Single replacements in a minibinder against a Streptomyces SURF1-like protein

The target is a SURF1-like protein from Streptomyces.

Target sequence: MSETFWVALGSISTTLAFGFVAWQAYLTRQTLQVSQLMNADAIRGRLDSQAPVVTLKLTPPPWEPQAWTPAGMPCSTWPTGHTWHFPADEDGANRLVLQQVLVLENLSDRRVQARFDGDLVVADENRRPTAAGVILIEPGETSREVYLQKDFTIKELSENFTAKQAGRELPHKVLGTVTVEDDRDNGITDRWDLVLTGYPVEPVPDRDGLWMIAPWHLTEGSGLRTLEFSLLPTRQRIHWI

Starting binder sequence: MTLVEYFRQVMGKTDDQLYMIVWGYFASKAKQVPKMQKDGASPEEGEAYERAFDEKNPGLDEFTDEYLARKDAEQ

Modelled complex:
């Protein structure tokens, strides 16, 4: 198999990834009418020239999706091949973790502070989870790893599937907030509202009340086809109170 | 038998799988201390919880350090 084939395959994968991100940006734009209500005039233009430049992206983790015990302890990967009967609330069912890696890059010429709230787990300098919730990012540097993650019961994810089929908003979500401030304390705060959700559980065909993990999930990392996520940026200016 | 030895030898987990499990143990510890503080626990009580956690789960840091060093060398 030629090097041209492998290069073409890699290019297709990269193009699909960009297409997915662009589609999500389009959907986010449909809901961002509120940003027009922020101050627009000369102040915006001047502050934008002084504001930090930080990019965020969500990427799949390099490991297989995790399952946790009902007590919140890791125990296995997603149990493909298992079925569940609903409305069963039996305690034998492990919870599925939806997870993405959040990466921040500071493209500005000054240090920035990033604060993380919600369903986010921040890694410290020893690459361990910590409760700190704040990271300093030097100019030109990329943040330590941060994970947008939450565990869900199989029933919760079945409710997401049902909502998806009905064209409704998925009720069970991972929610996080990232707030970035310039080290200069120039009164500008960039905020991203992060949403990760999905419907990875589906009914077993021709078996009433049985549910399973969708077989076509079996992709590398957490780049599952049934995951949905968005990043909703908002810039706040002037906190003079 | 340590937690790492158990998962490796009895449950047959690979090192990549073990890293995920150990990460979850660390994340559980990190989540609990702020919850305790919101419920009125003192800093000393939080430190005592962390010490007890570490005593109950030996070998997690050693495994993690070795795993990460190996992965960094493989880049």
């Amino acid at each position: 198999m030629s090097e041209t084939f492998w290069v073409a395959l890699g290019s297709i994968s990269t193009t699909l990834a960009f297409g997915f991100v662009a589609w999500q940006a389009y959907l986010t734009r449909q809901t961002l009418q509120v940003s027009q209500l922020m101050n627009a005039d000369a102040i915006r233009g001047r502050l934008d020239s002084q504001a930090p430049v930080v990019t965020l992206k969500l990427t799949p983790p390099p490991w297989e999706p995790q399952a946790w015990t009902p007590a919140g302890m890791p125990c296995s990967t997603w149990p493909t091949g298992h079925t569940w009967h609903f409305p069963a609330d039996e305690d034998g069912a492990n919870r599925l973790v939806l997870q993405q890696v959040l990466v921040l890059e500071n493209l500005s010429d000054r240090r920035v502070q990033a604060r993380f709230d919600g369903d986010l787990v921040v890694a410290d300098e020893n690459r361990r989870p910590t409760a700190a919730g704040v990271i300093l990012i030097e100019p030109g540097e990329t943040s330590r790893e941060v994970y947008l993650q939450k565990d869900f019961t199989i029933k919760e994810l079945s409710e997401n599937f049902t909502a998806k089929q009905a064209g409704r908003e998925l009720p069970h979500k991972v929610l996080g907030t990232v707030t970035v401030e310039d080290d200069r304390d120039n009164g500008i705060t960039d905020r991203w509202d992060l949403v990760l959700t999905g419907y990875p559980v589906e009914p077993v065909p021709d078996r009433d009340g049985l549910w399973m993990i969708a077989p076509w999930h079996l992709t590398e990392g957490s780049g599952l086809r049934t995951l949905e996520f968005s990043l909703l940026p908002t810039r706040q200016r002037i906190h003079w109170i | 038998m340590t937690l790492v030895e158990y998962f490796r030898q009895v449950m047959g987990k690979t090192d990549d799988q073990l890293y995920m499990i150990v990460w979850g143990y660390f994340a559980s510890k990190a989540k609990q201390v702020p919850k305790m503080q919101k419920d009125g626990a003192s800093p000393e009580e939080g430190e005592a919880y962390e010490r007890a956690f570490d005593e109950k789960n030996p070998g997690l840091d050693e495994f993690t350090d070795e795993y990460l060093a190996r992965k960094d060398a493989e880049q």

All structures and outcomes described here are model predictions, and none comes from an experiment.

The first design makes the replacement G24D in binder helix 2, where glycine only grazes target Pro74. Predicted binding is essentially unchanged, so the starting sequence remains the current lead. The complex is not modelled reliably enough to assign contacts to the aspartate.

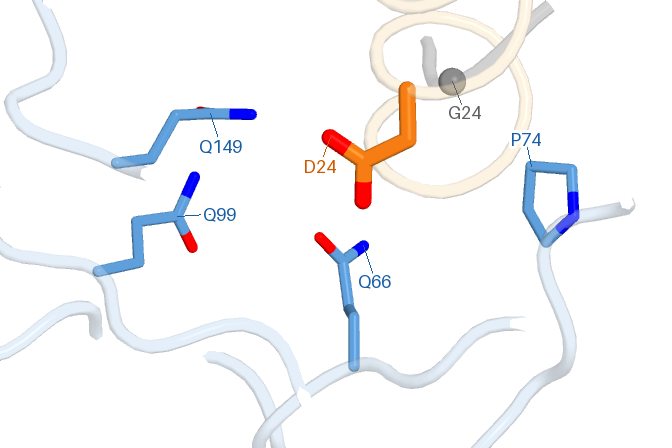
G24D is shown with the old residue in gray, the new one in orange and target Gln66, Pro74, Gln99 and Gln149 in blue. Each close-up shows one of several predicted models, with close polar atoms joined by dashes; some don't hold up in repeat predictions, and the text doesn't count them.

Y25E exchanges a helix 2 tyrosine that rests against target Met73 and Pro74. This design is predicted to bind worse. The glutamate's placement is uncertain, but a charged group is probably a poor substitute for an aromatic ring on this nonpolar patch.

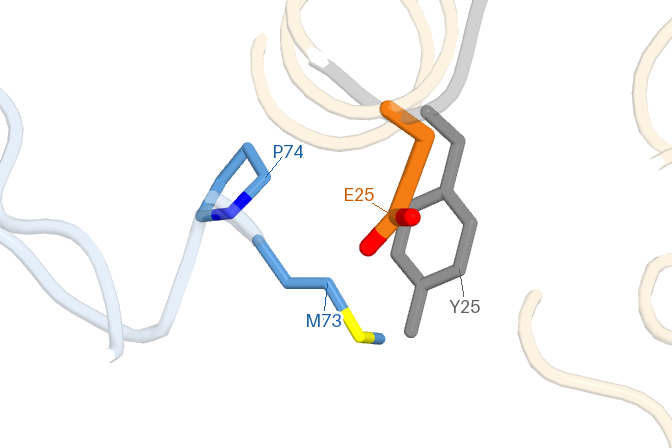
Y25E appears beside target Met73 and Pro74.

M20Y alters the helix 2 methionine that lies against target Trp63. The replacement is predicted to be harmful. No dependable pose emerges, although one possibility is that the site cannot accommodate a bulky ring as it does a flexible chain.

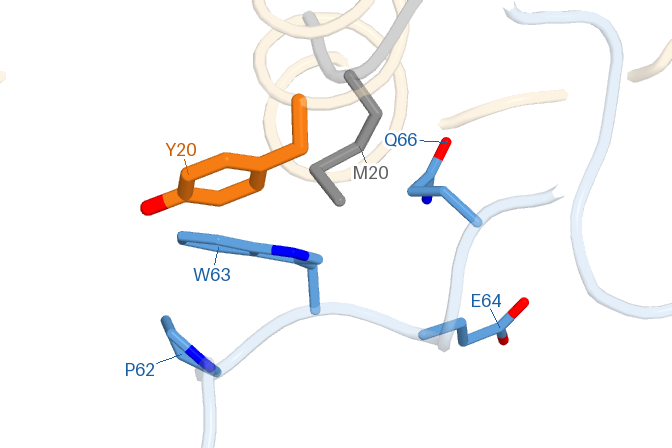
M20Y is drawn with target Pro62, Trp63, Glu64 and Gln66.

M20V puts a smaller, branched residue at the same contact with target Trp63. Predicted binding is weaker than for the current lead, and the binder keeps Met20. The pose is again unreliable, but excess bulk cannot explain both losses, which suggests that shape matters here.

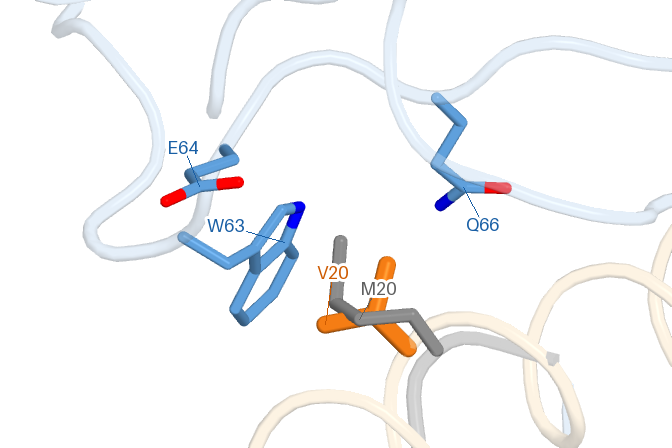
M20V is shown near target Trp63, Glu64 and Gln66.

In helix 4, L68W replaces a leucine in contact with target Arg127. The change is predicted to be harmless but offers no advantage and is set aside. Tryptophan reaches both Arg127 and Glu145 of the target, and binder Gln17 gains a hydrogen bond to target Glu64. These additions apparently contribute little.

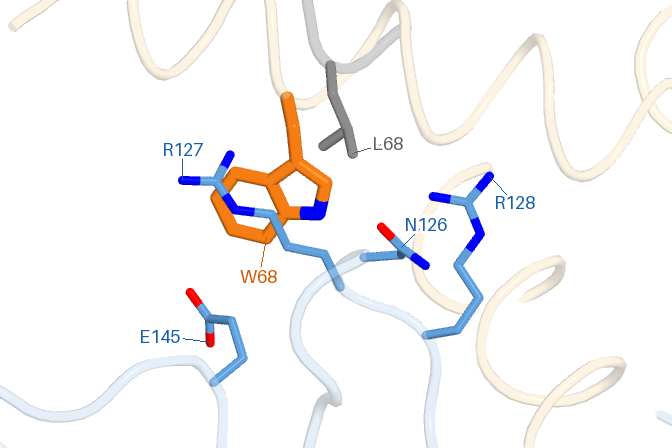
L68W appears with target Asn126, Arg127, Arg128 and Glu145.

G24R introduces a long, positive side chain at the glycine that brushes target Pro74. The design is predicted to bind about as well as the current lead, which stays in place. Its geometry is uncertain, though the similar outcomes with aspartate and arginine suggest no clear charge preference.

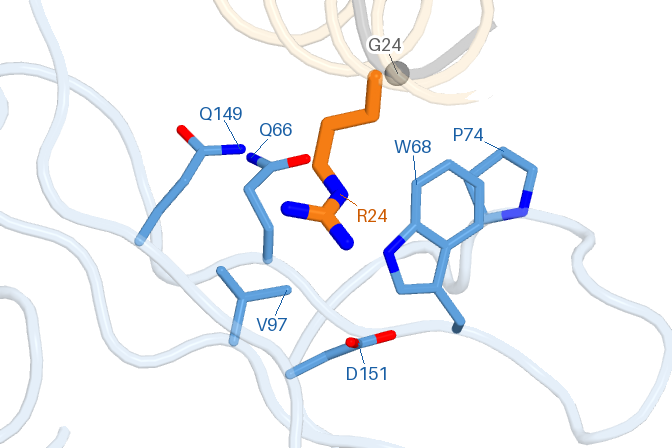
G24R is drawn among target Gln66, Trp68, Pro74, Val97, Gln149 and Asp151.

P34V replaces a helix 2 proline that makes marginal contact with target Ala131. Predicted binding holds level, and the replacement is not kept. Valine settles against that alanine, so removing the proline and adding nonpolar contact seem insufficient for a gain.

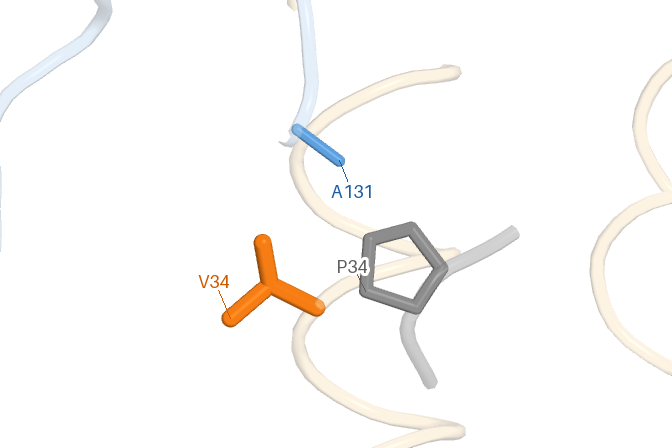
P34V is shown next to target Ala131.

P34Q substitutes a longer, polar residue for the same proline near target Ala131. Predicted binding is much stronger, and this design becomes the current lead. Glutamine lies against the alanine and hydrogen bonds to the backbone of target Leu120. Elsewhere, binder Met20 reaches target Thr77, while binder Trp23 leaves target Arg128 and picks up Trp63 and Gln149. Since valine brings no benefit, the amide's hydrogen bonding is a likely cause, perhaps aided by the rearranged packing.

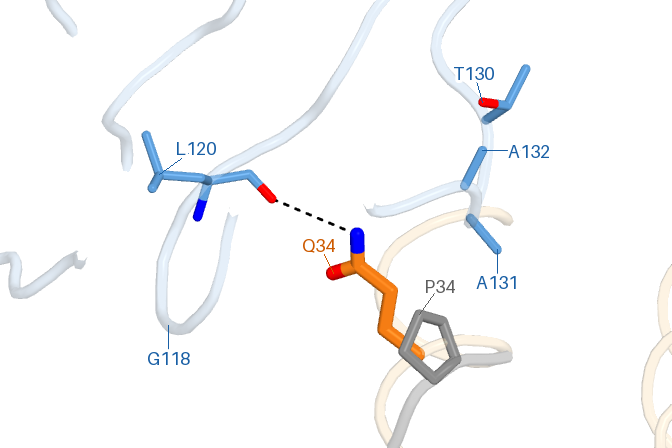
P34Q is shown with the old binder laid onto the new pose, alongside target Gly118, Leu120, Thr130, Ala131 and Ala132.

K31D reverses the charge of a helix 2 lysine that lightly touches target Lys150 and Asp151. The design is predicted to bind far worse and is dropped. It has no trustworthy pose, so repulsion from target Asp151 and loss of the lysine's reach remain tentative explanations.

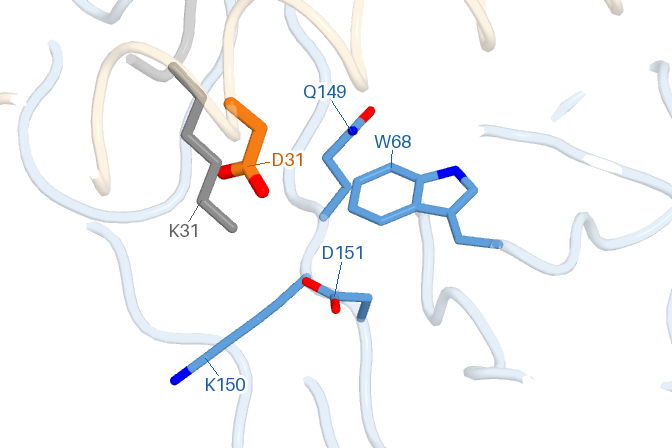
K31D appears with target Trp68, Gln149, Lys150 and Asp151.

Y19I changes a helix 2 tyrosine that leans on target Trp63. This replacement is predicted to be very harmful. The new contacts cannot be assigned with confidence, but a compact isoleucine probably cannot cover the tryptophan as a broad aromatic ring does.

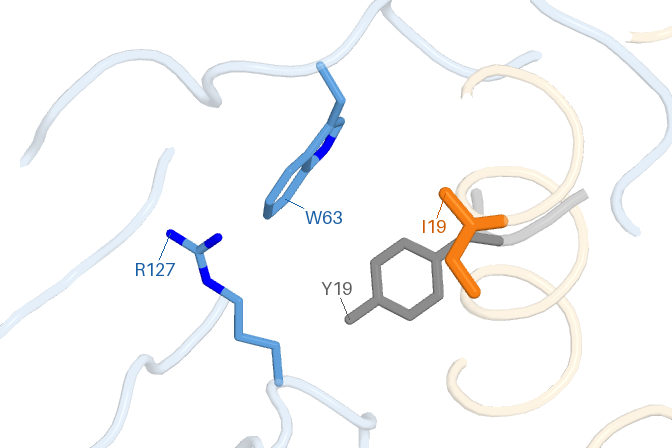
Y19I is drawn beside target Trp63 and Arg127.

M20P replaces a methionine that, in the current lead, touches target Trp63, Gln66 and Thr77 and hydrogen bonds through its backbone to Gln66. The design is predicted to bind far better, making M20P+P34Q the current lead. Proline retains the packing against target Trp63 and Gln66. Binder Phe7 now meets target Cys75, binder Trp23 meets target Val121, and binder Lys31 hydrogen bonds to the backbone of target Gly118. Proline's compact, rigid ring may seat helix 2 in a way that tyrosine and valine cannot, although those were assessed without P34Q.

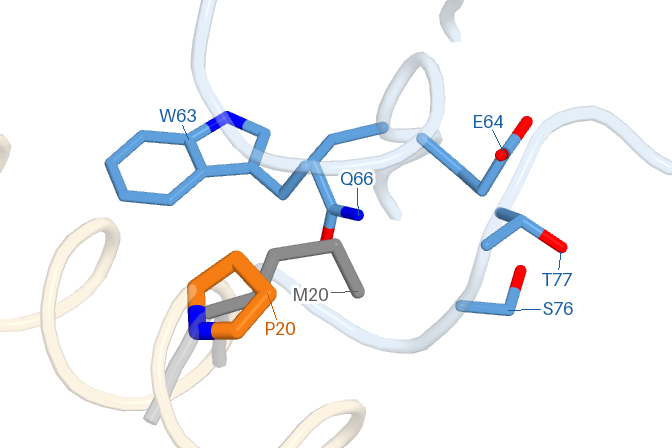
M20P is shown among target Trp63, Glu64, Gln66, Ser76 and Thr77.

G24Y places an aromatic ring at the glycine bordering target Pro74. Predicted binding is weaker, so glycine stays. The tyrosine contacts target Trp68, Val97 and Gln149 and hydrogen bonds to Asp151. Binder Lys13 and Ile21 also reach target Ser76, and binder Trp23 reaches target Ala123. However, Trp23 loses target Trp63 and Gln149, and binder Phe7 loses target Cys75. Because arginine is tolerated in the starting design, the cost may lie in this displaced packing more than in size alone.

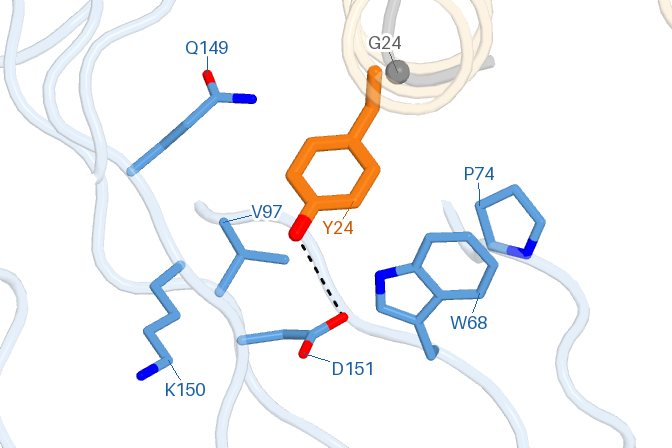
G24Y appears with target Trp68, Pro74, Val97, Gln149, Lys150 and Asp151.

D72R reverses the charge of a helix 4 aspartate that forms a salt bridge with target Arg127. The replacement is predicted to be helpful, and M20P+P34Q+D72R becomes the current lead. The arginine only skims target Asn126, but binder Trp23 gains a hydrogen bond to the backbone of target Arg127 while losing contact with Val121. Hydrogen bonds from binder Gln34 to the target Ala131 backbone and from the binder Asp61 backbone to target Arg128 also disappear. Releasing the salt bridge may let the target loop settle against Trp23, though the contacts do not clearly explain the gain.

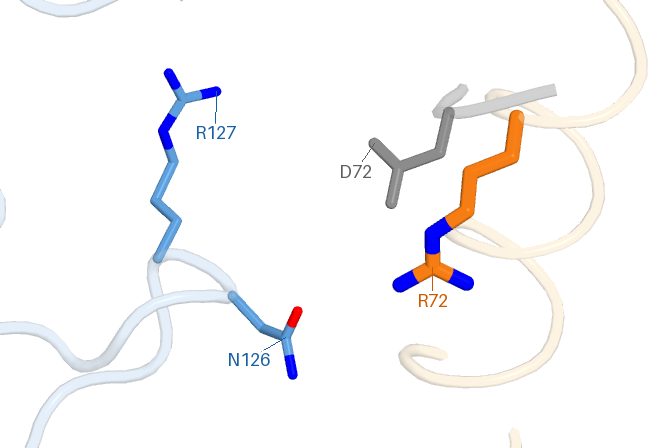
D72R is drawn near target Asn126 and Arg127.

W23L shrinks the helix 2 tryptophan that touches target Trp63, Arg127, Pro129, Tyr147 and Gln149 and hydrogen bonds to the Arg127 backbone. This design is predicted to bind worse and is not carried forward. Of those partners, leucine keeps only Trp63. A new backbone hydrogen bond from binder Pro20 to target Gln66 and a contact between binder Ile21 and target Ser76 apparently cannot make up for the large ring.

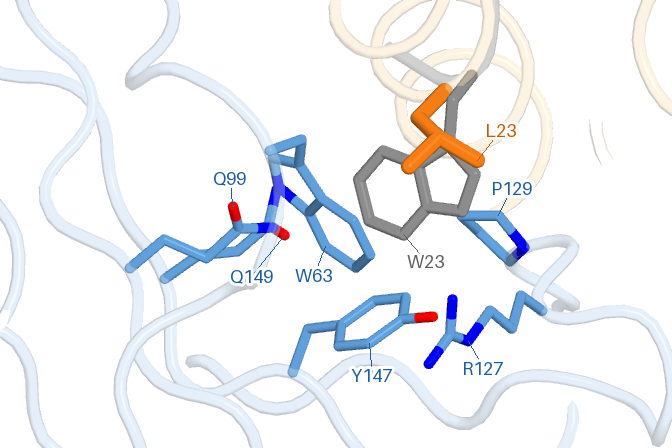
W23L is shown amid target Trp63, Gln99, Arg127, Pro129, Tyr147 and Gln149.

K38R preserves the positive charge of a helix 2 lysine salt-bridged to target Asp117. There is no appreciable change in predicted binding, and lysine is retained. Arginine makes no lasting contact with the target, which suggests that this salt bridge is dispensable.

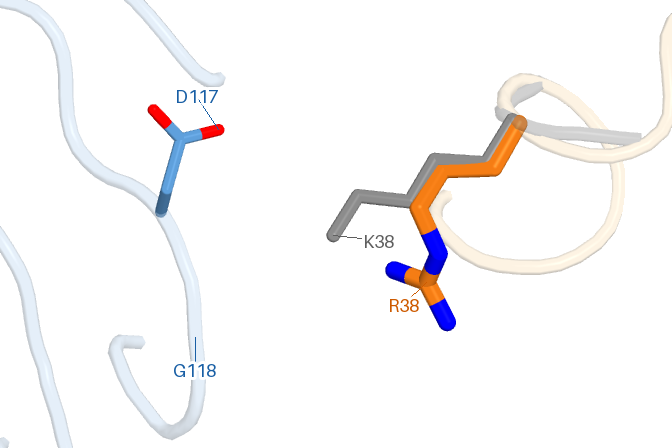
K38R appears beside target Asp117 and Gly118.

F7Y adds a hydroxyl to the helix 1 phenylalanine that sits against target Cys75. Predicted binding stays about the same, as does the choice of lead. Tyrosine keeps the contact, presumably through the ring that both residues share.

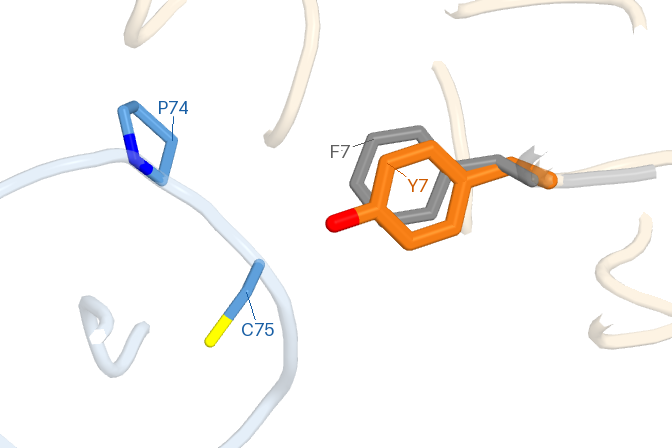
F7Y is drawn with target Pro74 and Cys75.

F26Q swaps an amide for the helix 2 phenylalanine lying across target Arg128 and Pro129. The replacement is predicted to be harmless, without displacing the current lead. Glutamine keeps only the Pro129 contact, and binder Asp61 loses its salt bridge to target Arg128. Neither the ring nor that bridge appears essential.

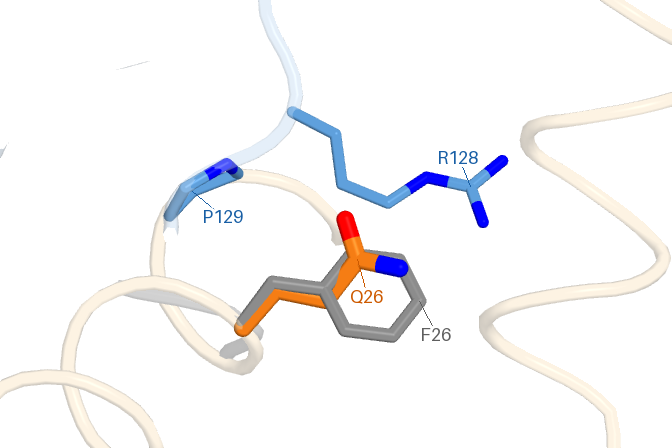
F26Q is shown against target Arg128 and Pro129.

F26R brings a positive charge to the same contact with target Arg128 and Pro129. This design is predicted to bind comparably, and phenylalanine is kept. Arginine touches both residues despite the like charge of Arg128, and the binder's Asp61 salt bridge is again lost. Its long aliphatic stem may preserve enough packing.

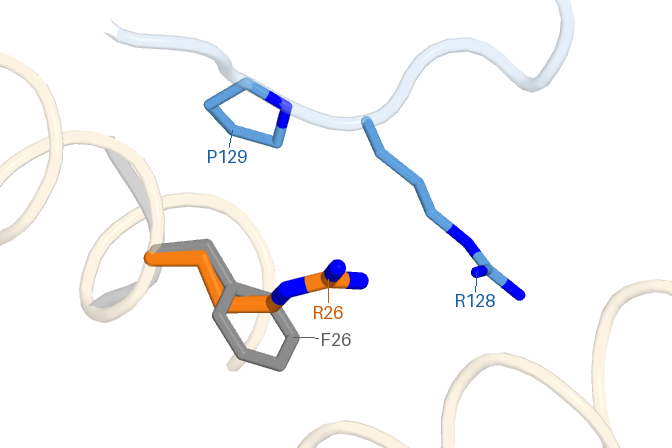
F26R appears alongside target Arg128 and Pro129.

The best design of the series is M20P+P34Q+D72R, which is predicted to bind far better than the start and has a confidently modelled interface.

Final binder sequence: MTLVEYFRQVMGKTDDQLYPIVWGYFASKAKQVQKMQKDGASPEEGEAYERAFDEKNPGLDEFTDEYLARKRAEQ

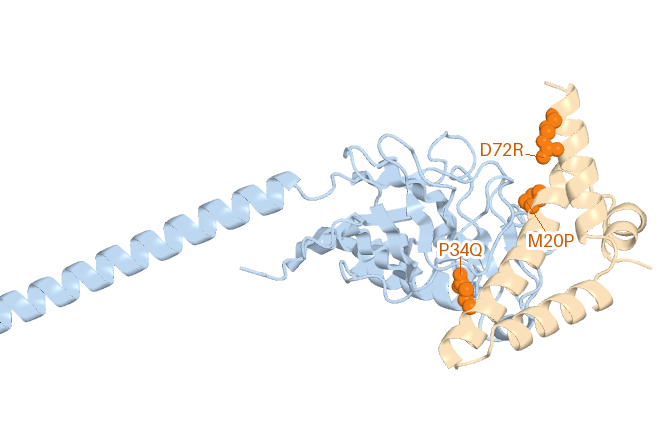
The whole final complex is shown with the target in pale blue, the binder in pale orange and the side chains that differ from the start as orange spheres.

The predictions favor an interface carried mainly by binder helix 2. They prefer aromatic Tyr19 and compact Pro20 against target Trp63, a large Trp23 spanning target Trp63, Pro129 and Tyr147, and Tyr25 on target Met73 and Pro74. Farther along the helix, they favor long polar residues able to reach the target backbone. Binder Lys31 hydrogen bonds to target Gly118, and binder Gln34 outperforms proline and valine, although it retains only packing against target Ala131 in the final model. In helix 4, binder Asp61 and Asp65 pair with target Arg128, while position 72 does better with arginine than aspartate.

Binder positions 7, 26, 38 and 68 tolerate the replacements tried. The predictions argue against isoleucine at 19, tyrosine or valine at 20, leucine at 23 and acidic replacements at 25 or 31. They also disfavor tyrosine at 24, where new contacts come at the expense of existing aromatic packing.